Mutating a minibinder against a YiiD C-terminal domain-containing protein

The target is a YiiD C-terminal domain-containing protein from Sulfuricurvum.

Target sequence: MQRLFPDLVGKVIPVLRDSQIKFKKPTTDTIHAIATISDEETETFKTGLDKKGRAMIGVDVELRDESEVVVCIGRFTWFVQVLNV

Starting binder sequence: MTLEETIKNLDEYFKEVAEEFGSEIFELFPEAILARKIEIEFEDENEEDYERHRKEIIILAILSIALIMNIINS

Co-folded model of the target and the binder:
Amino acid sequence: MQRLFPDLVGKVIPVLRDSQIKFKKPTTDTIHAIATISDEETETFKTGLDKKGRAMIGVDVELRDESEVVVCIGRFTWFVQVLNV
Amino acid sequence: MTLEETIKNLDEYFKEVAEEFGSEIFELFPEAILARKIEIEFEDENEEDYERHRKEIIILAILSIALIMNIINS
């Protein structure tokens, strides 16, 4: 993590609170990943971080094959705390 | 930077980190126990490719937190 997010190591602490993953189909050699957060969840998250220095947020994720067929779906729920705030 | 660009950059960086550290990325998160539990559950659904599913879950988790970090920086 420290090499992946050097600017954030001293600023935020993310905790994965929940994960729900379902593999729908066997995957092929080539897949790509998609992650989305609704605008509403984004604003709620930003507000909580700004006002309380901590917030929860869910991220919807998918894996798709080369034909754009969804082969895996999931949702990660993160809890984020800002240090020094 | 767009979400698609953020995903692409982290995918390349994740490959480099995974080659160097393997699964150590999650050692800094208390949720490592949760990730281990999830891998066991999904093994029952797709026994043939356990290690691939584990890597895919780790990549998706890293992508999800990268998206969150992009929001924080925007």

All structures, and every verdict on whether a mutation strengthens, weakens or preserves binding, are computed rather than measured.

The first design changes N to V at position 46, a binder loop residue with no steady target contact. The predicted effect is positive, and this becomes the working design. The binder shifts, and the valine rests against target F23, K24 and K25, probably offering a nonpolar partner for the ring and the lysines' hydrocarbon stems.

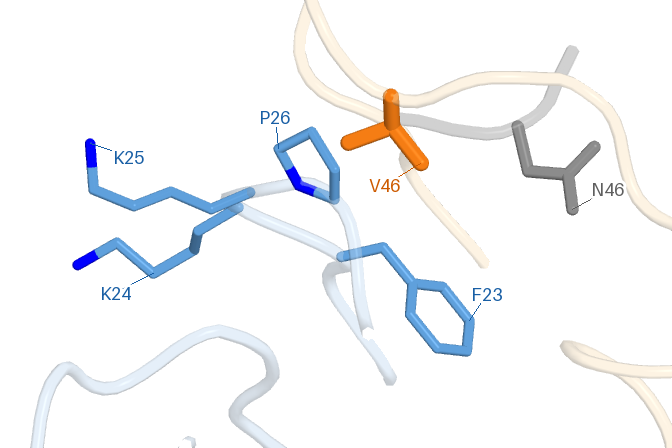
N to V at position 46 near target F23, K24, K25 and P26, with the old side chain gray, the new one orange and target residues blue. The close-ups each come from a single predicted structure, whose polar contacts are dashed; the text counts only contacts that most of the models share.

The next design combines E to R at position 4, which lacks a steady target contact, with L to M at position 60, where helix 3 meets target V61, L63 and F76. Predicted affinity is higher, and both mutations are kept. The methionine adds target C72, while the arginine finds no partner. A flexible chain may fit this hydrophobic patch better, though neither mutation is tested alone.

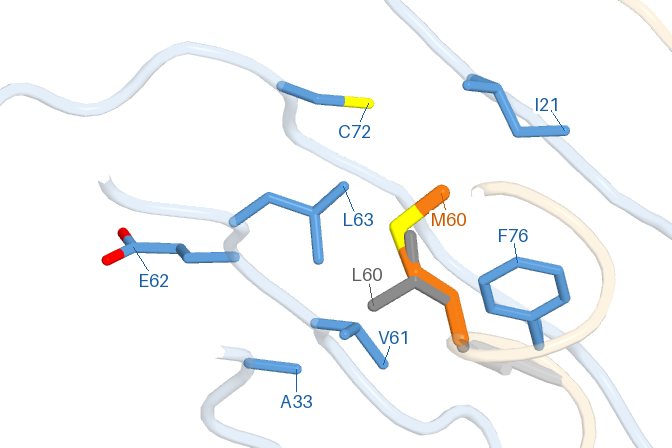
L to M at position 60, among target residues including V61, L63, C72 and F76.

Binder E24 touches target Q2 and hydrogen-bonds to R3's backbone, while binder M69 lies against target F5, L8, V12 and P14. With E to P at position 24 and M to F at position 69, predicted affinity is about the same, so the working design stands. Proline loses target R3 and phenylalanine loses V12, suggesting those contacts are dispensable.

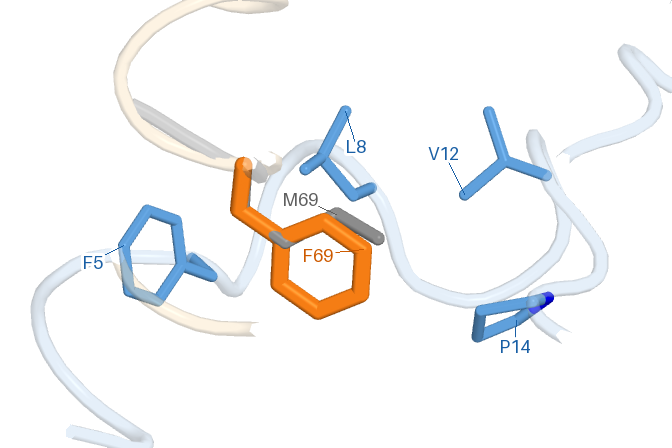
M to F at position 69, beside target F5, L8, V12 and P14.

Three mutations come together: F to I at position 29, A to W at position 35 and E to W at position 41. The phenylalanine touches target L8, V12 and P14, and the alanine L16. The glutamate touches target K22 and forms backbone hydrogen bonds with I21 and F23. The predicted effect is neutral, and none is kept. Binder I29 retains only target P14, while binder W35 adds target S19 and F76, perhaps in compensation. Position 41 keeps its backbone pairing.

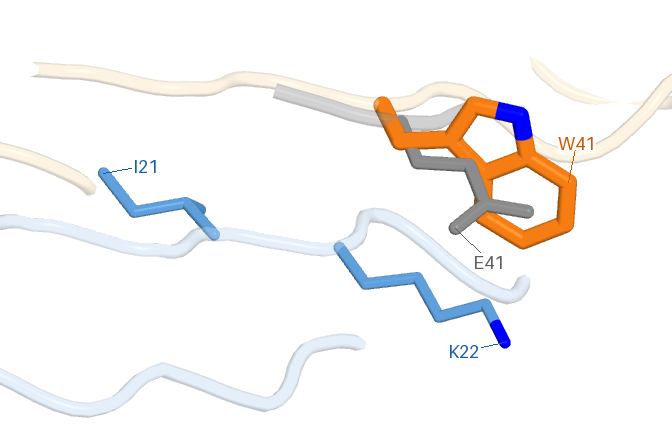
E to W at position 41, beside target I21 and K22.

Another design makes E to A at position 39, in strand 2, and I to V at position 65. The glutamate's backbone pairs with target S19 and I21, and the isoleucine touches target P14 and W78. This design is predicted to bind far more weakly and is dropped. Valine keeps both contacts, but the binder shifts and position 39 loses its pairing, making the strand the likelier cause.

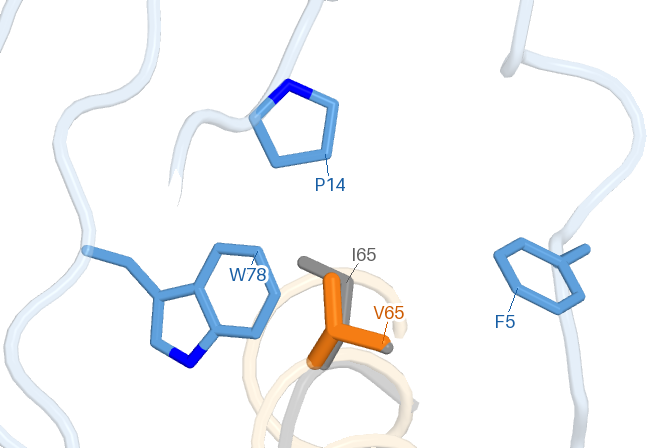
I to V at position 65, near target F5, P14 and W78.

Binder E56 hydrogen-bonds to target T27 and touches F23, I31 and L63, while binder I68 sits among target F45, I57, V59 and W78. Changing E to F at position 56 and I to K at position 68 leaves predicted affinity similar, and neither is adopted. The phenylalanine keeps its neighbors without the hydrogen bond, and the lysine touches only target P14 and W78. The binder shifts, and new backbone bonds from strand 1 to target A35 and I37 may offset the lost packing.

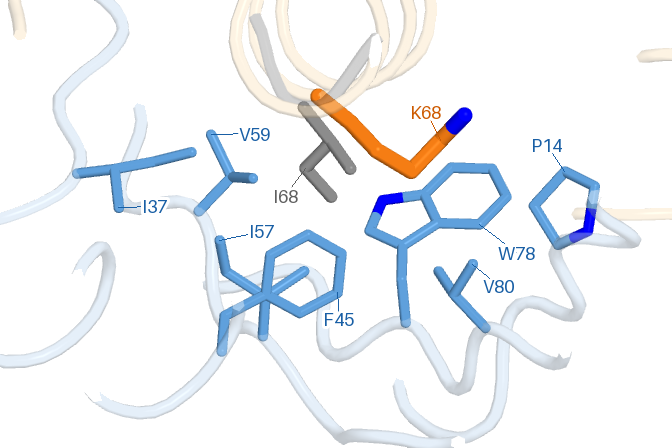
I to K at position 68, among target residues including P14, F45, I57, V59 and W78.

Next comes I to W at position 72, where the end of helix 3 meets target L8, F45 and L49. The predicted effect is negative, so isoleucine stays. Tryptophan reaches target V12 and V82 but gives up F45, possibly because its ring is too bulky to sit where isoleucine does.

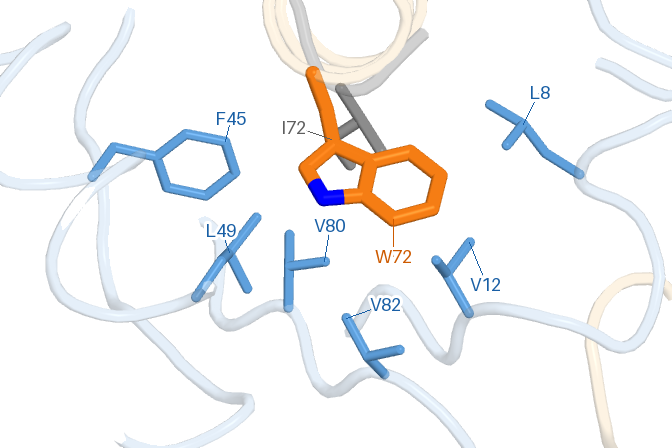
I to W at position 72, with target L8, V12, F45, L49, V80 and V82.

Binder L67 lies along target A35, T36 and I37. With L to Y at position 67, the design is predicted to bind about as well, and leucine is retained. Tyrosine covers the same residues, so there appears to be room for a ring but little reward.

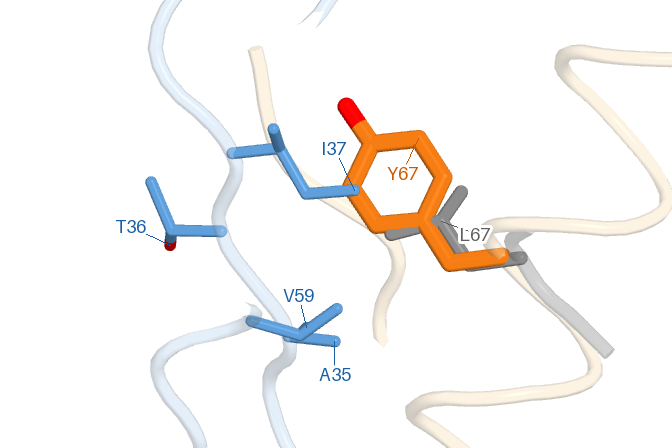
L to Y at position 67, beside target A35, T36, I37 and V59.

The mutation E to I at position 45 replaces a loop residue that forms a salt bridge with target K25 and touches P26. Predicted affinity is lower, and the glutamate stays. Isoleucine only grazes target P26, and neighboring binder V46 loses target K24. Removing the charge pair is the likely cost.

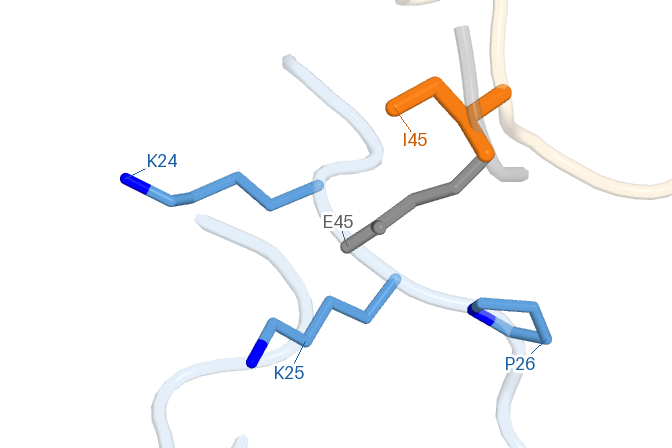
E to I at position 45, near target K24, K25 and P26.

Binder A66 makes only glancing contact with target F5. Changing A to F at position 66 has a neutral predicted effect and is not carried forward. The new ring does settle against target F5, but binder E24 loses target Q2 and R3, so the gains and losses may cancel.

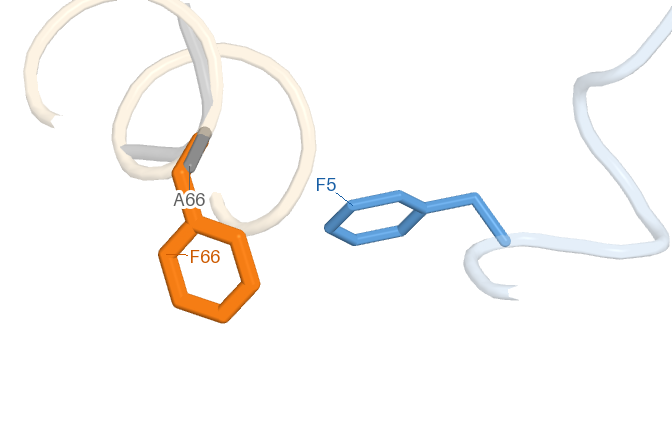
A to F at position 66, beside target F5.

One design pairs R to V at position 36, a loop residue brushing target L16 and R17, with A to D at position 61, which rests on target F76. It is predicted to bind far worse and is discarded. No reliable bound arrangement emerges, so there are no new contacts to read. Burying a carboxylate against a nonpolar ring is a plausible cause, though the loop mutation may contribute.

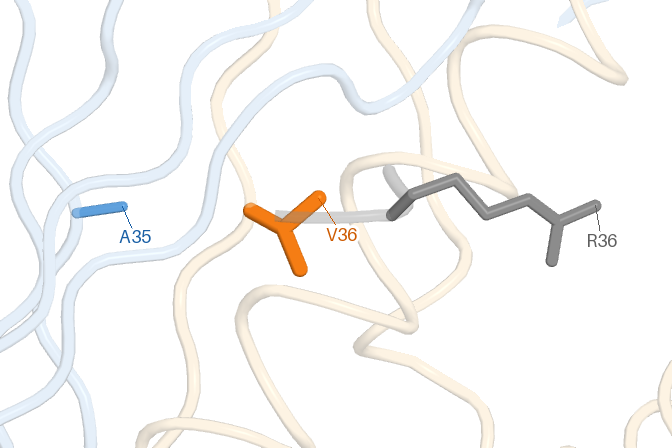
R to V at position 36, overlaid on the working design's pose, with target A35.

The mutation A to F at position 66 returns alongside I to V at position 71. The alanine skims target F5, and the isoleucine touches target T42, F45 and K46. Predicted affinity is essentially unchanged, and the working design stays. Phenylalanine contacts target L4 and F5 while the shorter valine loses T42, perhaps an even trade.

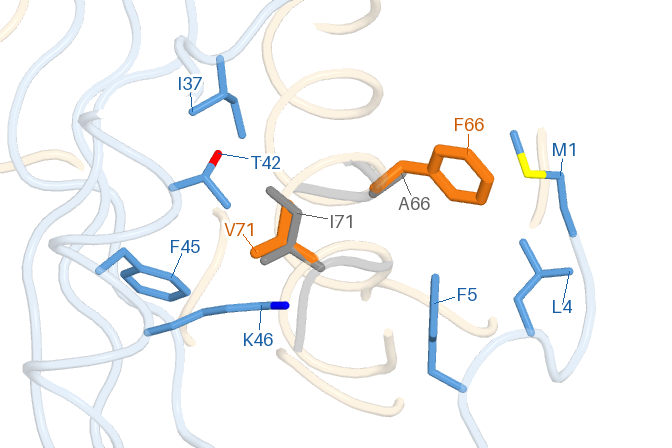
A to F at position 66 and I to V at position 71, with target residues including L4, F5, T42, F45 and K46.

The following design makes E to R at position 41 and S to K at position 74. The glutamate pairs with the backbone of target I21 and F23 and touches K22, while the serine just reaches target K46. The predicted effect is strongly negative, and both mutations are dropped. Position 41 loses its pairing, binder K37 loses its backbone bond to target S19, and the new lysine has no steady partner. Each mutation puts positive charge near a target lysine, so repulsion could act at either site.

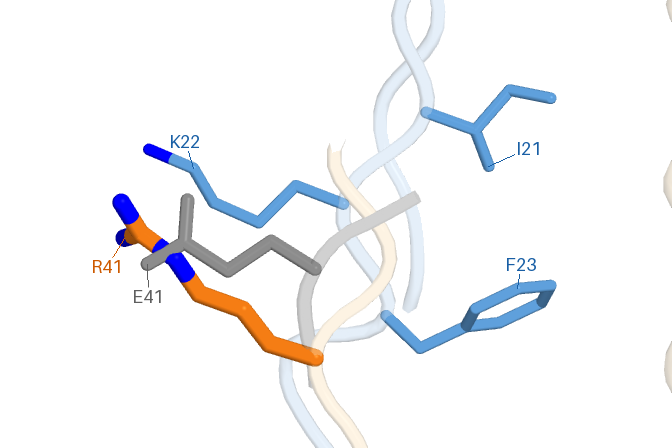
E to R at position 41, beside target I21, K22 and F23.

A single mutation, E to I at position 39, revisits the residue whose backbone pairs with target S19 and I21. Predicted affinity is far lower, and the mutation is rejected. As with alanine, the binder shifts and the pairing disappears. Isoleucine usually suits strands, so the trouble may be lost polarity, although the contacts do not show why.

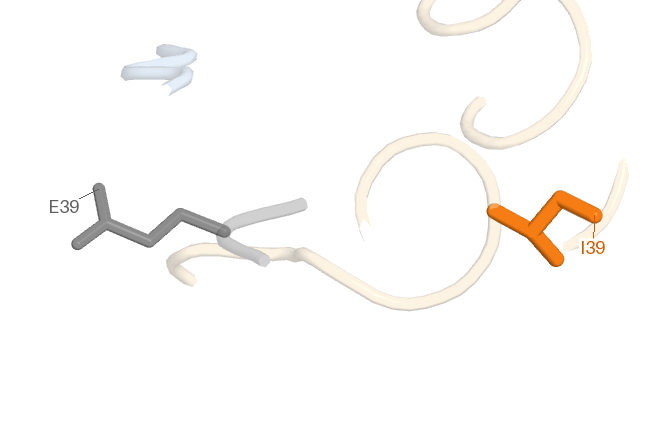
E to I at position 39, with no target residue close enough to draw.

In strand 1, E to Q at position 5 alters a residue with no lasting target contact. The design is predicted to bind more tightly and becomes the working design. The glutamine's backbone pairs with target A33, and binder L3 and M1 pair with target A35 and I37. Removing the charge may help this strand lie along the target's. The latter two bonds appeared earlier without a net gain, so extending the pairing to target A33 may be what matters.

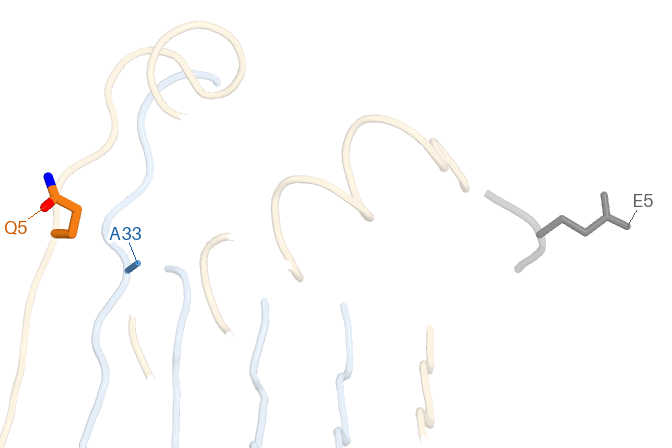
E to Q at position 5, beside target A33.

Binder E31 lightly brushes target V15 and L16, while binder K37 touches target D18 and pairs with S19's backbone. With E to Q at position 31 and K to L at position 37, predicted affinity holds level, and neither is kept. The glutamine has no steady contact, and the leucine touches target Q20 and pairs with I21. The strand seems to slide into a comparable alignment.

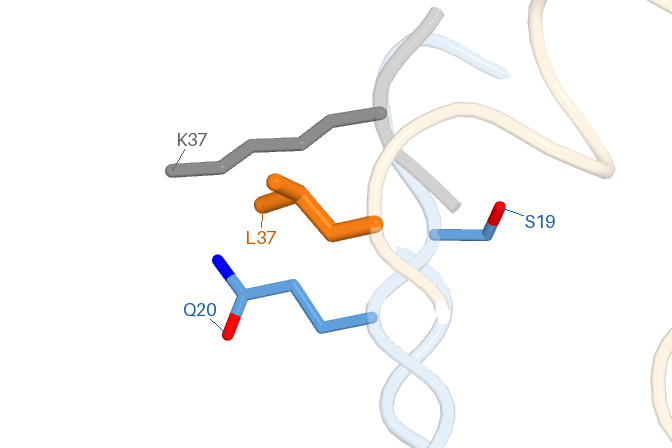
K to L at position 37, near target S19 and Q20.

In the working design, binder A66 now rests on target L4. The predicted effect of A to L at position 66 is neutral, so alanine remains. Leucine only grazes target L4 and F5. As with phenylalanine, extra bulk here seems tolerated but unhelpful.

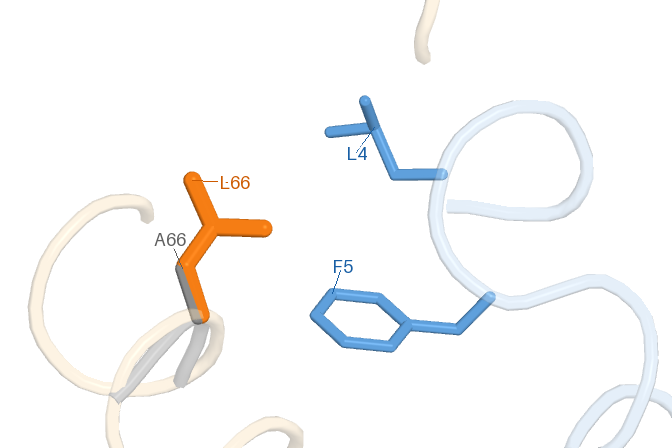
A to L at position 66, beside target L4 and F5.

Another design combines F to Y at position 21, E to T at position 39 and I to V at position 71. The phenylalanine touches target F5, the glutamate pairs with target S19 and I21, and the isoleucine meets target I37, T42, F45 and K46. It is predicted to bind better, and all three are kept. Tyrosine retains target F5 and hydrogen-bonds to L4's backbone, threonine preserves the pairing and adds target Q20, and valine loses target I37. Unlike alanine and isoleucine, threonine is polar, which may explain why the strand holds. The new hydrogen bond may also help, but no mutation can be credited alone.

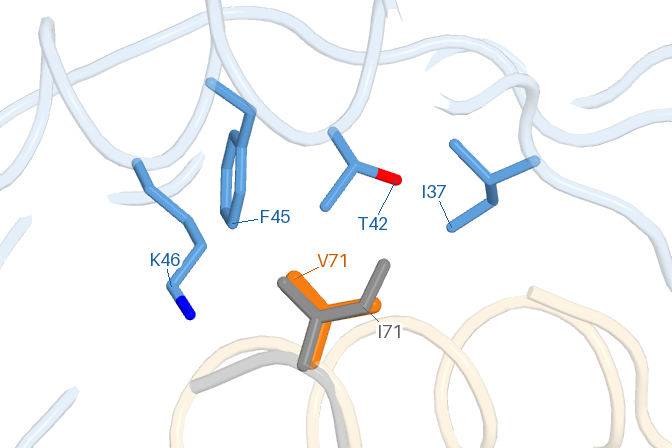
I to V at position 71, with target I37, T42, F45 and K46.

This last design is the best overall and is predicted to bind far more tightly than the start. Its new residues are R4, Q5, Y21, T39, V46, M60 and V71.

Final binder sequence: MTLRQTIKNLDEYFKEVAEEYGSEIFELFPEAILARKITIEFEDEVEEDYERHRKEIIIMAILSIALIMNVINS

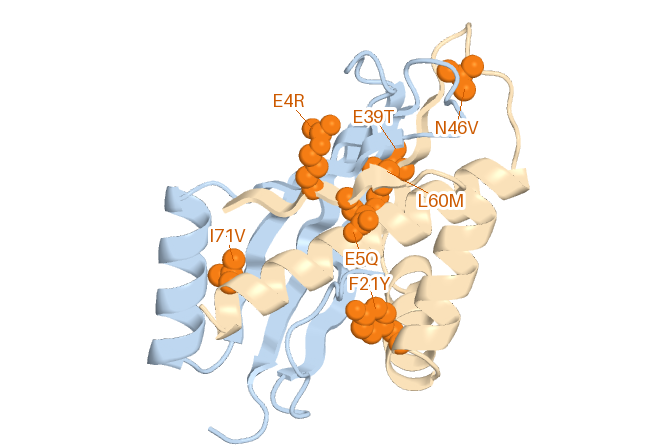
The whole final complex, with the target pale blue, the binder pale orange and side chains that differ from the start as orange spheres.

Against this target, the predictions favor a hydrophobic helix supported by two paired strands. Binder positions 1, 3, 5 and 7 pair with the target backbone from I37 back to I31, with glutamine preferred over glutamate at 5. Positions 37, 39, 41 and 43 pair with target R17 through F23, apparently best with a polar residue at 39. The adjoining loop favors an acid at 45 for target K25 and a small nonpolar residue at 46 for target F23.

Along helix 3, the favored design places nonpolar side chains at 60 and 61 against target F76, at 65 and 68 against target W78, at 69 against target F5 and L8, and at 71 and 72 against target F45. Tyrosine at binder position 21 offers a hydrogen bond to target L4, while extra bulk at 66 or 67 brings no predicted gain. The predictions disfavor tryptophan at 72 and isoleucine at 39 or 45. Less certainly, because these came in pairs of mutations, they also argue against alanine at 39, an acid at 61 and positive charge at 41 or 74.